# Side-chain chemistry at a nanobody interface with YbeY

This site on endoribonuclease YbeY from Armatimonadota mixes aromatic and aliphatic side chains with acidic ones. A binder must cover the nonpolar surface while compensating polar groups for the water they lose.

Target sequence: MPLPVPDSQWREQVSDNPMDPSSTRTISIVNRSGRRIPSAPIRRAVESALDQHDAKPGEVSILITDDEEMQGLNRDFRKLDESTDVLTFPADNPMLLGDIAISIPYAERQAKARKVSLQQEVGYLAIHGALHLLGFDDESEDDRRVMVEQMNLAAVAAGLPPDHDWASLLHEAQA

Starting nanobody (VHH): QVQLQESGGGLVQPGGSLRLSCAASGTLVGMTAMGWYRQAPGKERELVASISLFGSTAYAESVEGRFTISRDNVKNTLYLQMNSLKPEDTAMYYCRDERTNSWGQGTQVTVSS

Predicted complex (target, then binder):
Amino acid sequence: MPLPVPDSQWREQVSDNPMDPSSTRTISIVNRSGRRIPSAPIRRAVESALDQHDAKPGEVSILITDDEEMQGLNRDFRKLDESTDVLTFPADNPMLLGDIAISIPYAERQAKARKVSLQQEVGYLAIHGALHLLGFDDESEDDRRVMVEQMNLAAVAAGLPPDHDWASLLHEAQA
Amino acid sequence: QVQLQESGGGLVQPGGSLRLSCAASGTLVGMTAMGWYRQAPGKERELVASISLFGSTAYAESVEGRFTISRDNVKNTLYLQMNSLKPEDTAMYYCRDERTNSWGQGTQVTVSS
Repeated sequence: MPLPVPDSQWREQVSDNPMDPSSTRTISIVNRSGRRIPSAPIRRAVESALDQHDAKPGEVSILITDDEEMQGLNRDFRKLDESTDVLTFPADNPMLLGDIAISIPYAERQAKARKVSLQQEVGYLAIHGALHLLGFDDESEDDRRVMVEQMNLAAVAAGLPPDHDWASLLHEAQA
Repeated sequence: QVQLQESGGGLVQPGGSLRLSCAASGTLVGMTAMGWYRQAPGKERELVASISLFGSTAYAESVEGRFTISRDNVKNTLYLQMNSLKPEDTAMYYCRDERTNSWGQGTQVTVSS
């Protein structure tokens, strides 16, 4: 059954006020990749994951970046001197969720291999990062099954195609 | 292990301002999500302000609009600008690195007329 009018269209129609508190104050996005990447679909993807878990209003920061900055982050915080597609930095307090970093060049190579658009892949990575901030994991087989289910629910809510197992996206990255 | 040192506390009159600093040292890896907490005598420690690695902020309702948290990731320093101070803000103030659960020793803020 197709979705009714998307929530984003409803919120835009309702919020003649440019300060819609639910869509604009909980997610900040900074793009340092040098590429034009629309922020609204990224925001929708993260909101979809957060809304499905009744996450309290907490701020999520998203850094859209390149392989060099991602490699530095991965080296500094995970001790892996290589780039990756997404990193998450949970906040351990009741007021913030945390941070997500996404490498556009990495996402582009991964999107090509997965035969999806770059914008779709960034959306999937944003959902994956948001679920990690919410405490979901994909290390064990049982946790991976839960992660696949949660990613599919959030993807559909954000207008993105689901996937049966997310095999090429949920590859193991051990710290 | 991250080591944290607060400074900038003191005695101030109601309506005054103070700026707290929290210097981080230790490992090469700097601060991640950080928070300022406070504890008044006989009370539980409470989170006052928090800032994420990439700069998202949140505040306890009692201080929103009066306090501003900020960070300098190059200097590994966390700040709390406290304006319009009230006697109710009197407490020992601590910074915390949320990832490592590391705490400073605290700095006293006393607001009295």

All structures and binding effects described here are computed predictions, not laboratory measurements. Numbering is sequential along each chain and follows no antibody scheme.

Initially, binder L53 and F54 in CDR2 cover hydrophobic target residues, CDR1 lies against target F77, and CDR3 meets target D92 and N93. Each step mutates the incumbent, the best binder so far, and only improvements are carried forward.

## CDR2 and the edge of CDR1

Relative to the starting design, G30H with F54Y makes the predicted interaction weaker. Binder F54 contacts target L63, L73, F89, D99 and A101 and forms a backbone hydrogen bond to D99, whereas Y54 keeps only L63. The added hydroxyl may suit this largely nonpolar pocket poorly, although binder H30, now against target D76 and F77, could also contribute.

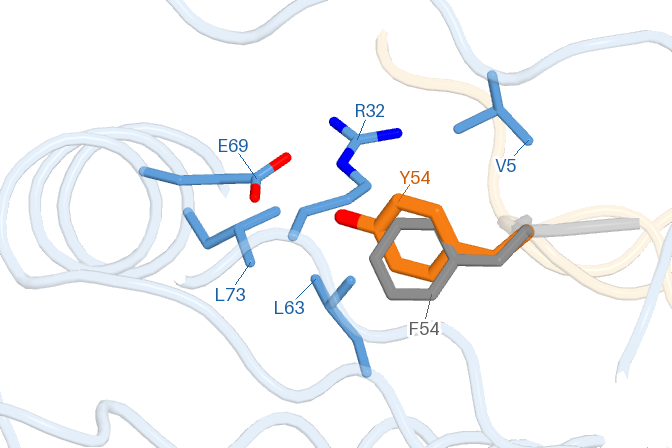
F54Y near target L63 and L73, with the old binder overlaid on the new pose (old side chain gray, new orange, target blue). These views use one predicted model apiece and draw its polar contacts as dashes; some don't hold up in repeat predictions, and the text doesn't count them.

For the S52T/T57I variant, predicted binding strength grows, and it becomes the incumbent. Binder T52 keeps the hydrogen bond to target D99 and adds packing against L96, while binder I57 remains peripheral. Threonine's extra methyl may offset the lost salt bridge between binder R96 and target D92, but neither mutation is tested alone.

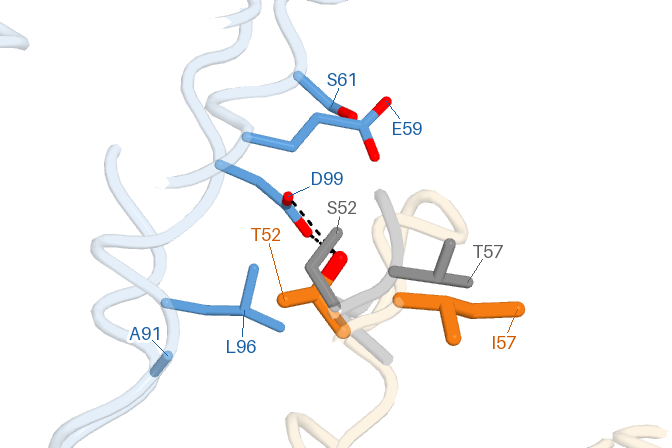
S52T and T57I near target E59, L96 and D99.

The M31K/T100S variant's modelled grip is far looser than before. Binder K31 only grazes target F77, and position 100 makes no lasting contact either way. The nanobody shifts, separating binder T32, A33 and L47 from target F77, A91 and P94, respectively. Contacts at the mutated positions do not explain this movement.

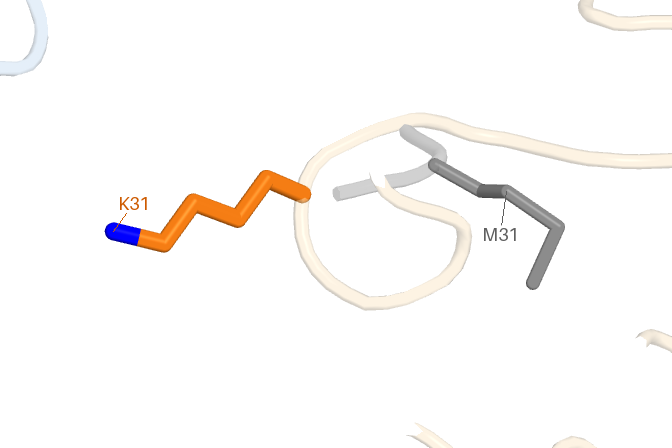
M31K, with the old binder overlaid on the new pose and no target residue close enough to draw.

According to the model, M31K with S56A likely diminishes binding. Binder A56 rests on target S61 without serine's hydrogen bond, and a shifted pose again costs CDR1 contacts with target F77 and A91. The repetition casts suspicion on M31K without isolating it.

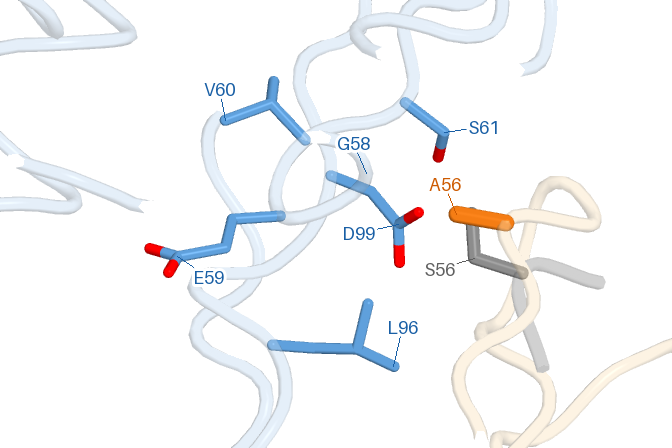
S56A near target E59, V60 and S61.

## The target strands and hydrophobic pocket

Relative to the incumbent, S50T/S56D/Y59T makes the predicted interaction much weaker. Binder T50 gains packing and position 59 stays marginal, but the pose moves. Binder D56 retains the hydrogen bond to target S61 while bringing a carboxylate near E59 and D99, so charge repulsion is a plausible cause.

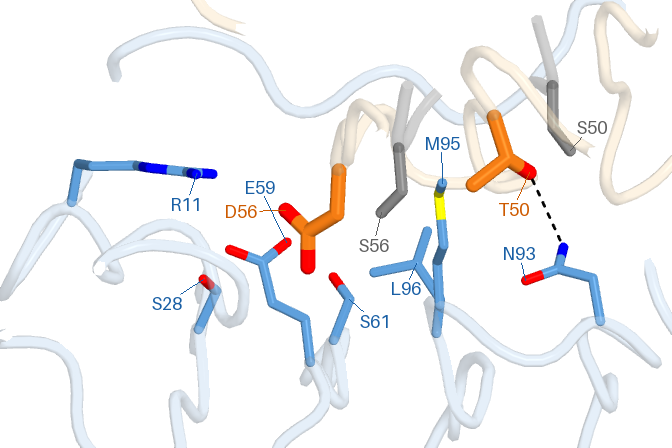
S56D and S50T near target E59, S61 and N93.

For the S56A/A58G variant, predicted binding strength persists at about the same level, and the incumbent stays. Binder position 56 loses its hydrogen bond to target S61, and G58 largely withdraws from target M95 and L96. New contacts may compensate, including a backbone hydrogen bond from binder F54 to target S61.

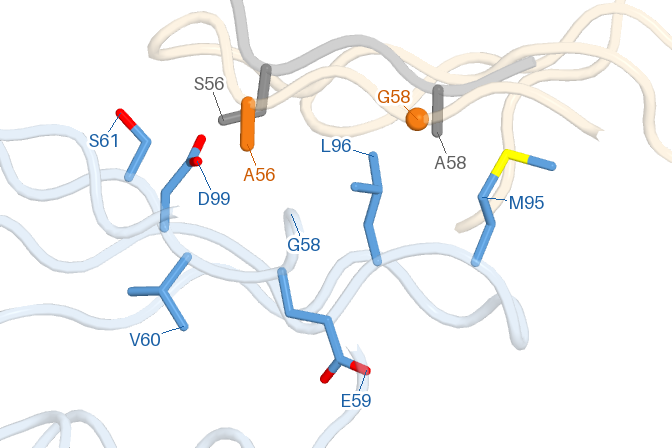
S56A and A58G near target S61, M95 and L96.

The F54A/E98Q variant's predicted grip is far looser, and it cannot be placed reliably on the target. Alanine removes the ring that fills the hydrophobic pocket, while glutamine neutralizes a side chain that hydrogen-bonds to target N93. Losing the ring seems the greater disruption, though the effects are not separated.

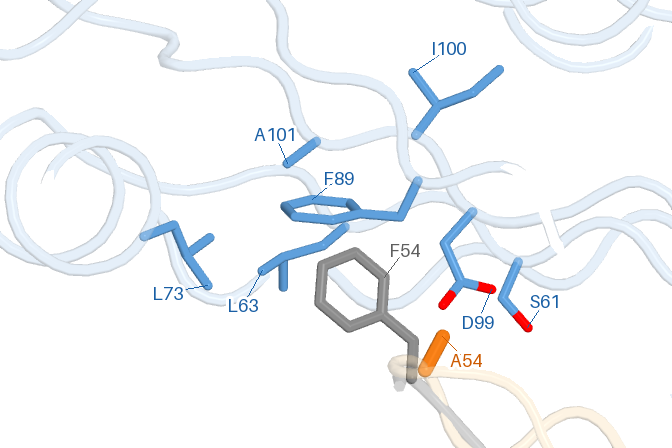
F54A overlaid on the earlier pose, near target L63, L73 and F89.

The model suggests that S50D with F54V likely diminishes binding. In a shifted pose, binder V54 reaches only target V30 and L63, and the backbone hydrogen bond to D99 disappears. Binder D50 still bonds to target N93 but sits near acidic E59. Both an underfilled pocket and repulsion may matter.

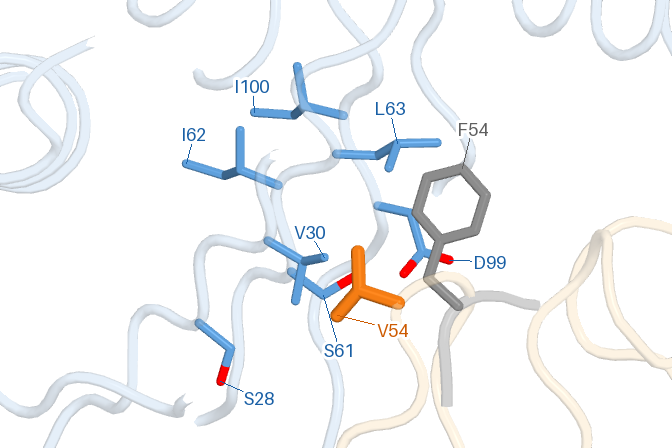
F54V near target V30, L63 and D99.

Relative to the incumbent, S50A/S56K makes the predicted interaction neither clearly stronger nor weaker, so it is not kept. Binder positions 50 and 98 lose their hydrogen bonds to target N93, while binder K56 bonds to target S28 and lies against S61. Position 56 apparently has room for a long, positive side chain.

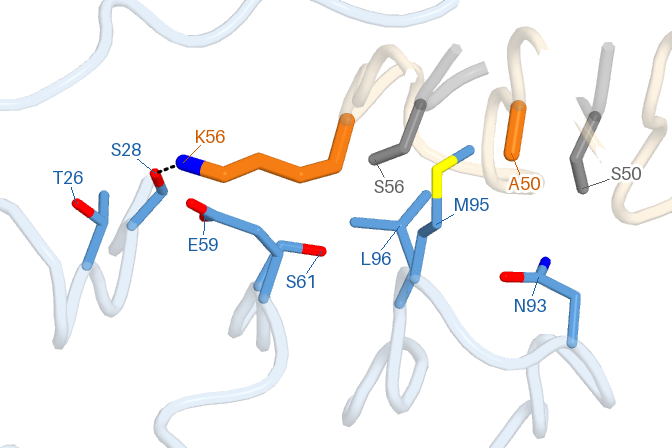
S56K and S50A near target S28, S61 and N93.

For the S50L/T52I/L53V variant, predicted binding strength shrinks sharply, leaving no dependable pose. The mutations remove the hydroxyls that bond to target N93 and D99 and shorten the side chain spanning target F77 and F89. Added hydrophobicity probably cannot replace those polar partners.

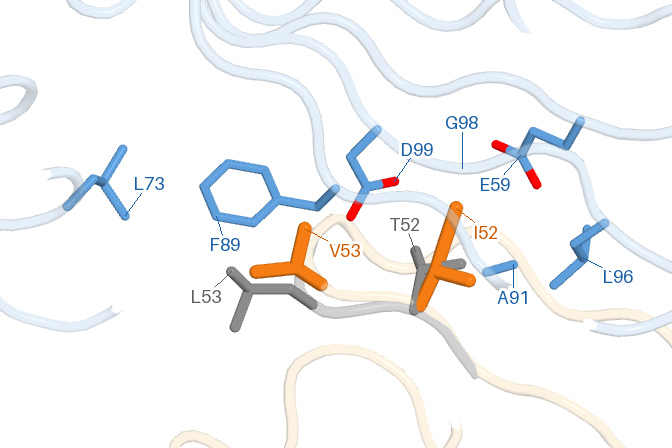
L53V and T52I overlaid on the earlier pose, near target F89, L96 and D99.

## Around the target's A91–L96 loop

The A33T/S56A/A58G variant's modelled grip is tighter than before, making it the incumbent. Because S56A/A58G alone is roughly neutral, A33T accounts for the gain in this background. Binder T33 contacts target A91 just as alanine does, so the benefit may be indirect. The pose shifts, packing binder T52 against target G98 and D99, and binder R99 against target F77.

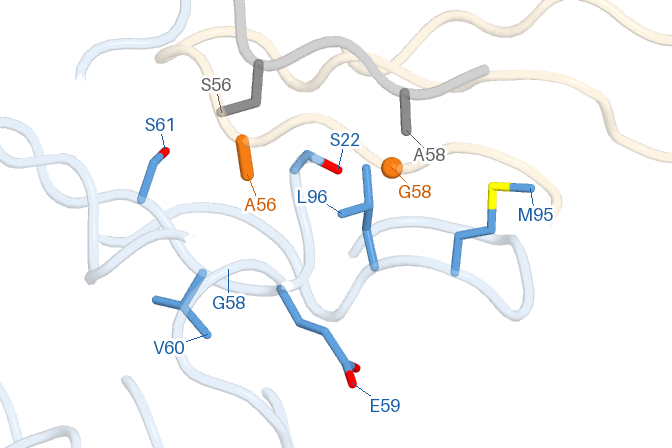
S56A and A58G near target V60, M95 and L96.

By the model's account, T33A/A56G/Y59S likely diminishes binding. Binder G56 trades packing on target V60 for a backbone hydrogen bond to S61, while binder position 59 still only brushes target M95. As the pose moves, binder R99 leaves target F77. The result is consistent with a useful T33, although the other mutations may share responsibility.

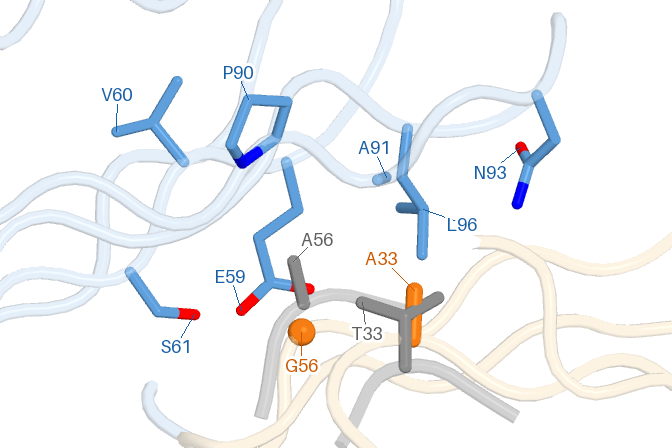
A56G and T33A near target V60, S61 and A91.

Relative to the incumbent, G55D/I57E makes the predicted interaction much weaker. Neither position has substantial contact before or after, yet the pose changes. Binder G55 lies near target D99, so added negative charge may be unwelcome, or the CDR2 turn may need glycine's flexibility. The contacts do not settle which.

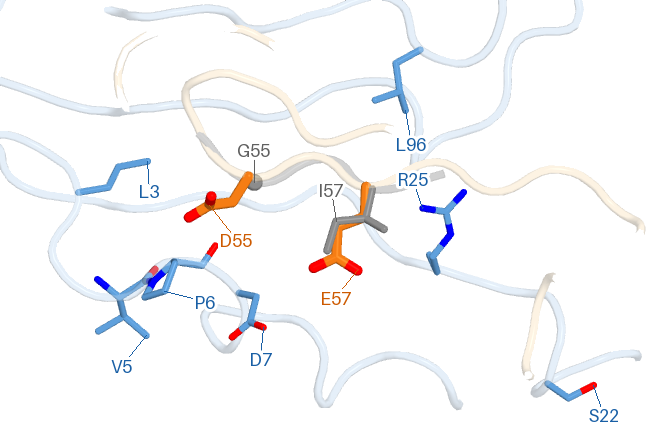
I57E and G55D near target D7, R25 and L96.

For the T52N/I57H variant, computed binding strength shrinks greatly, and no trustworthy pose emerges. Binder T52 both hydrogen-bonds to target D99 and fits against L96 and G98. Asparagine is polar but may have the wrong shape for that double role, and histidine's contribution is unresolved.

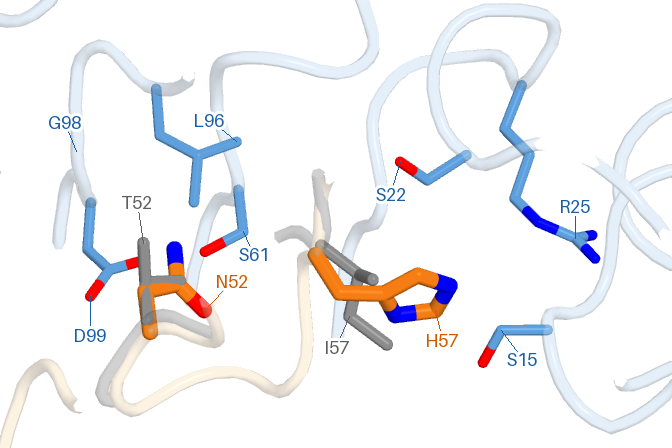
T52N and I57H overlaid on the earlier pose, near target L96, G98 and D99.

## The flanks at target F77 and N93

The T32S/T100S variant's predicted grip is tighter than before, and it becomes the incumbent. Neither serine holds a steady contact. Binder position 32 releases target F77, which binder M31 now touches, and binder L53 regains target F89. Some packing by binder T33 and T52 is lost, so the contacts offer no simple explanation.

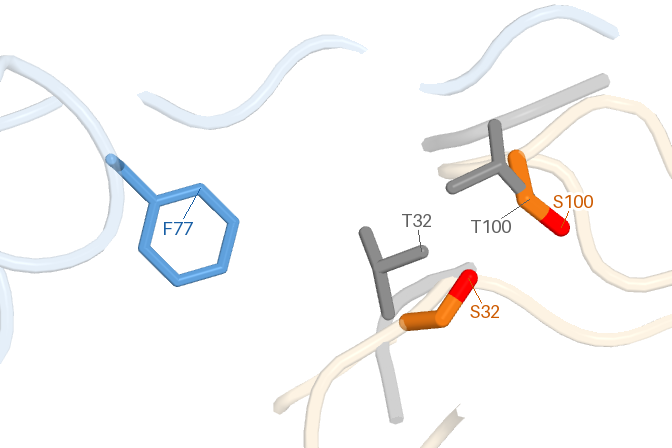
T32S and T100S, shown with target F77.

From what the model says, T52D with E98K likely diminishes binding severely, and the placement becomes uncertain. Aspartate replaces the hydrogen-bond donor to target D99 with a like charge, a plausible source of repulsion. Lysine also reverses the charge of a side chain engaging target D92 and N93, so neither mutation can be blamed alone.

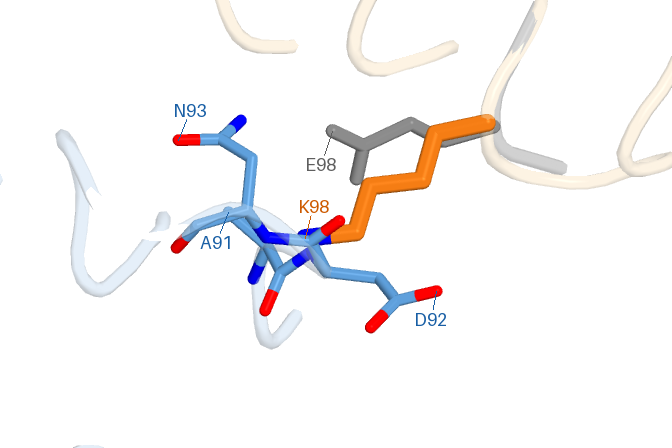
E98K overlaid on the earlier pose, near target A91, D92 and N93.

Relative to the incumbent, S50L/A56S makes the predicted interaction much weaker. Binder L50 exchanges the hydrogen bond to target N93 for packing on L96, and binder S56 leaves target V60 and S61. Binder R96 also loses its salt bridge to target D92. Leucine's bulk may drive the accompanying shift, since earlier incumbents accommodate S56.

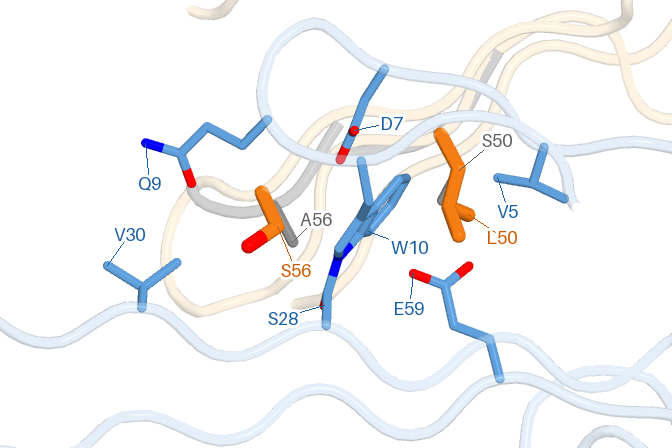
A56S and S50L near target S28, V30 and E59, with the old binder overlaid on the new pose.

## The whole interface

The best design carries T32S, A33T, S52T, S56A, T57I, A58G and T100S. It is predicted to bind far better than the start, with a confidently modelled interface.

Final sequence: QVQLQESGGGLVQPGGSLRLSCAASGTLVGMSTMGWYRQAPGKERELVASITLFGAIGYAESVEGRFTISRDNVKNTLYLQMNSLKPEDTAMYYCRDERSNSWGQGTQVTVSS

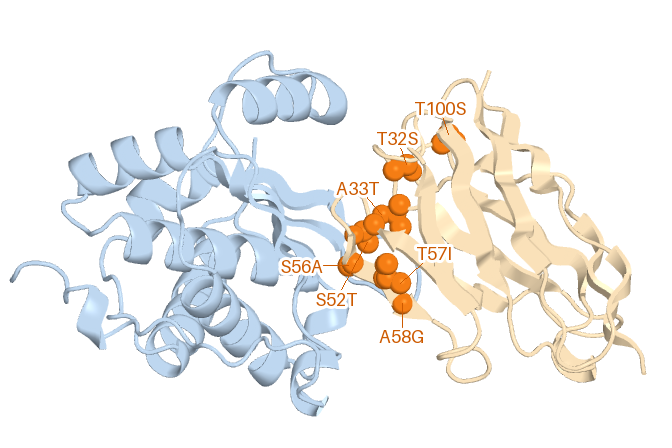
The final complex, with the target pale blue, the binder pale orange and side chains that differ from the start as orange spheres.

The predictions favor an interface built on CDR2, although most evidence comes from combined mutations. Binder F54 fills the pocket of target L63, L73 and F89, and binder L53 covers target F77 and F89. Both make backbone hydrogen bonds to target D99, which also accepts one from the compact threonine at binder position 52. A small residue is preferred at binder position 50 and threonine at 33, while 56 tolerates serine, alanine or lysine.

Around this core, binder M31 and R99 meet target F77, framework L47 covers target N93 to M95, and binder R96 and E98 supply polar contacts to target D92 and N93. The predictions disfavor designs that replace F54, enlarge position 50, remove the hydroxyl at 52, put lysine at 31, or add acidic residues to CDR2, which faces target E59 and D99.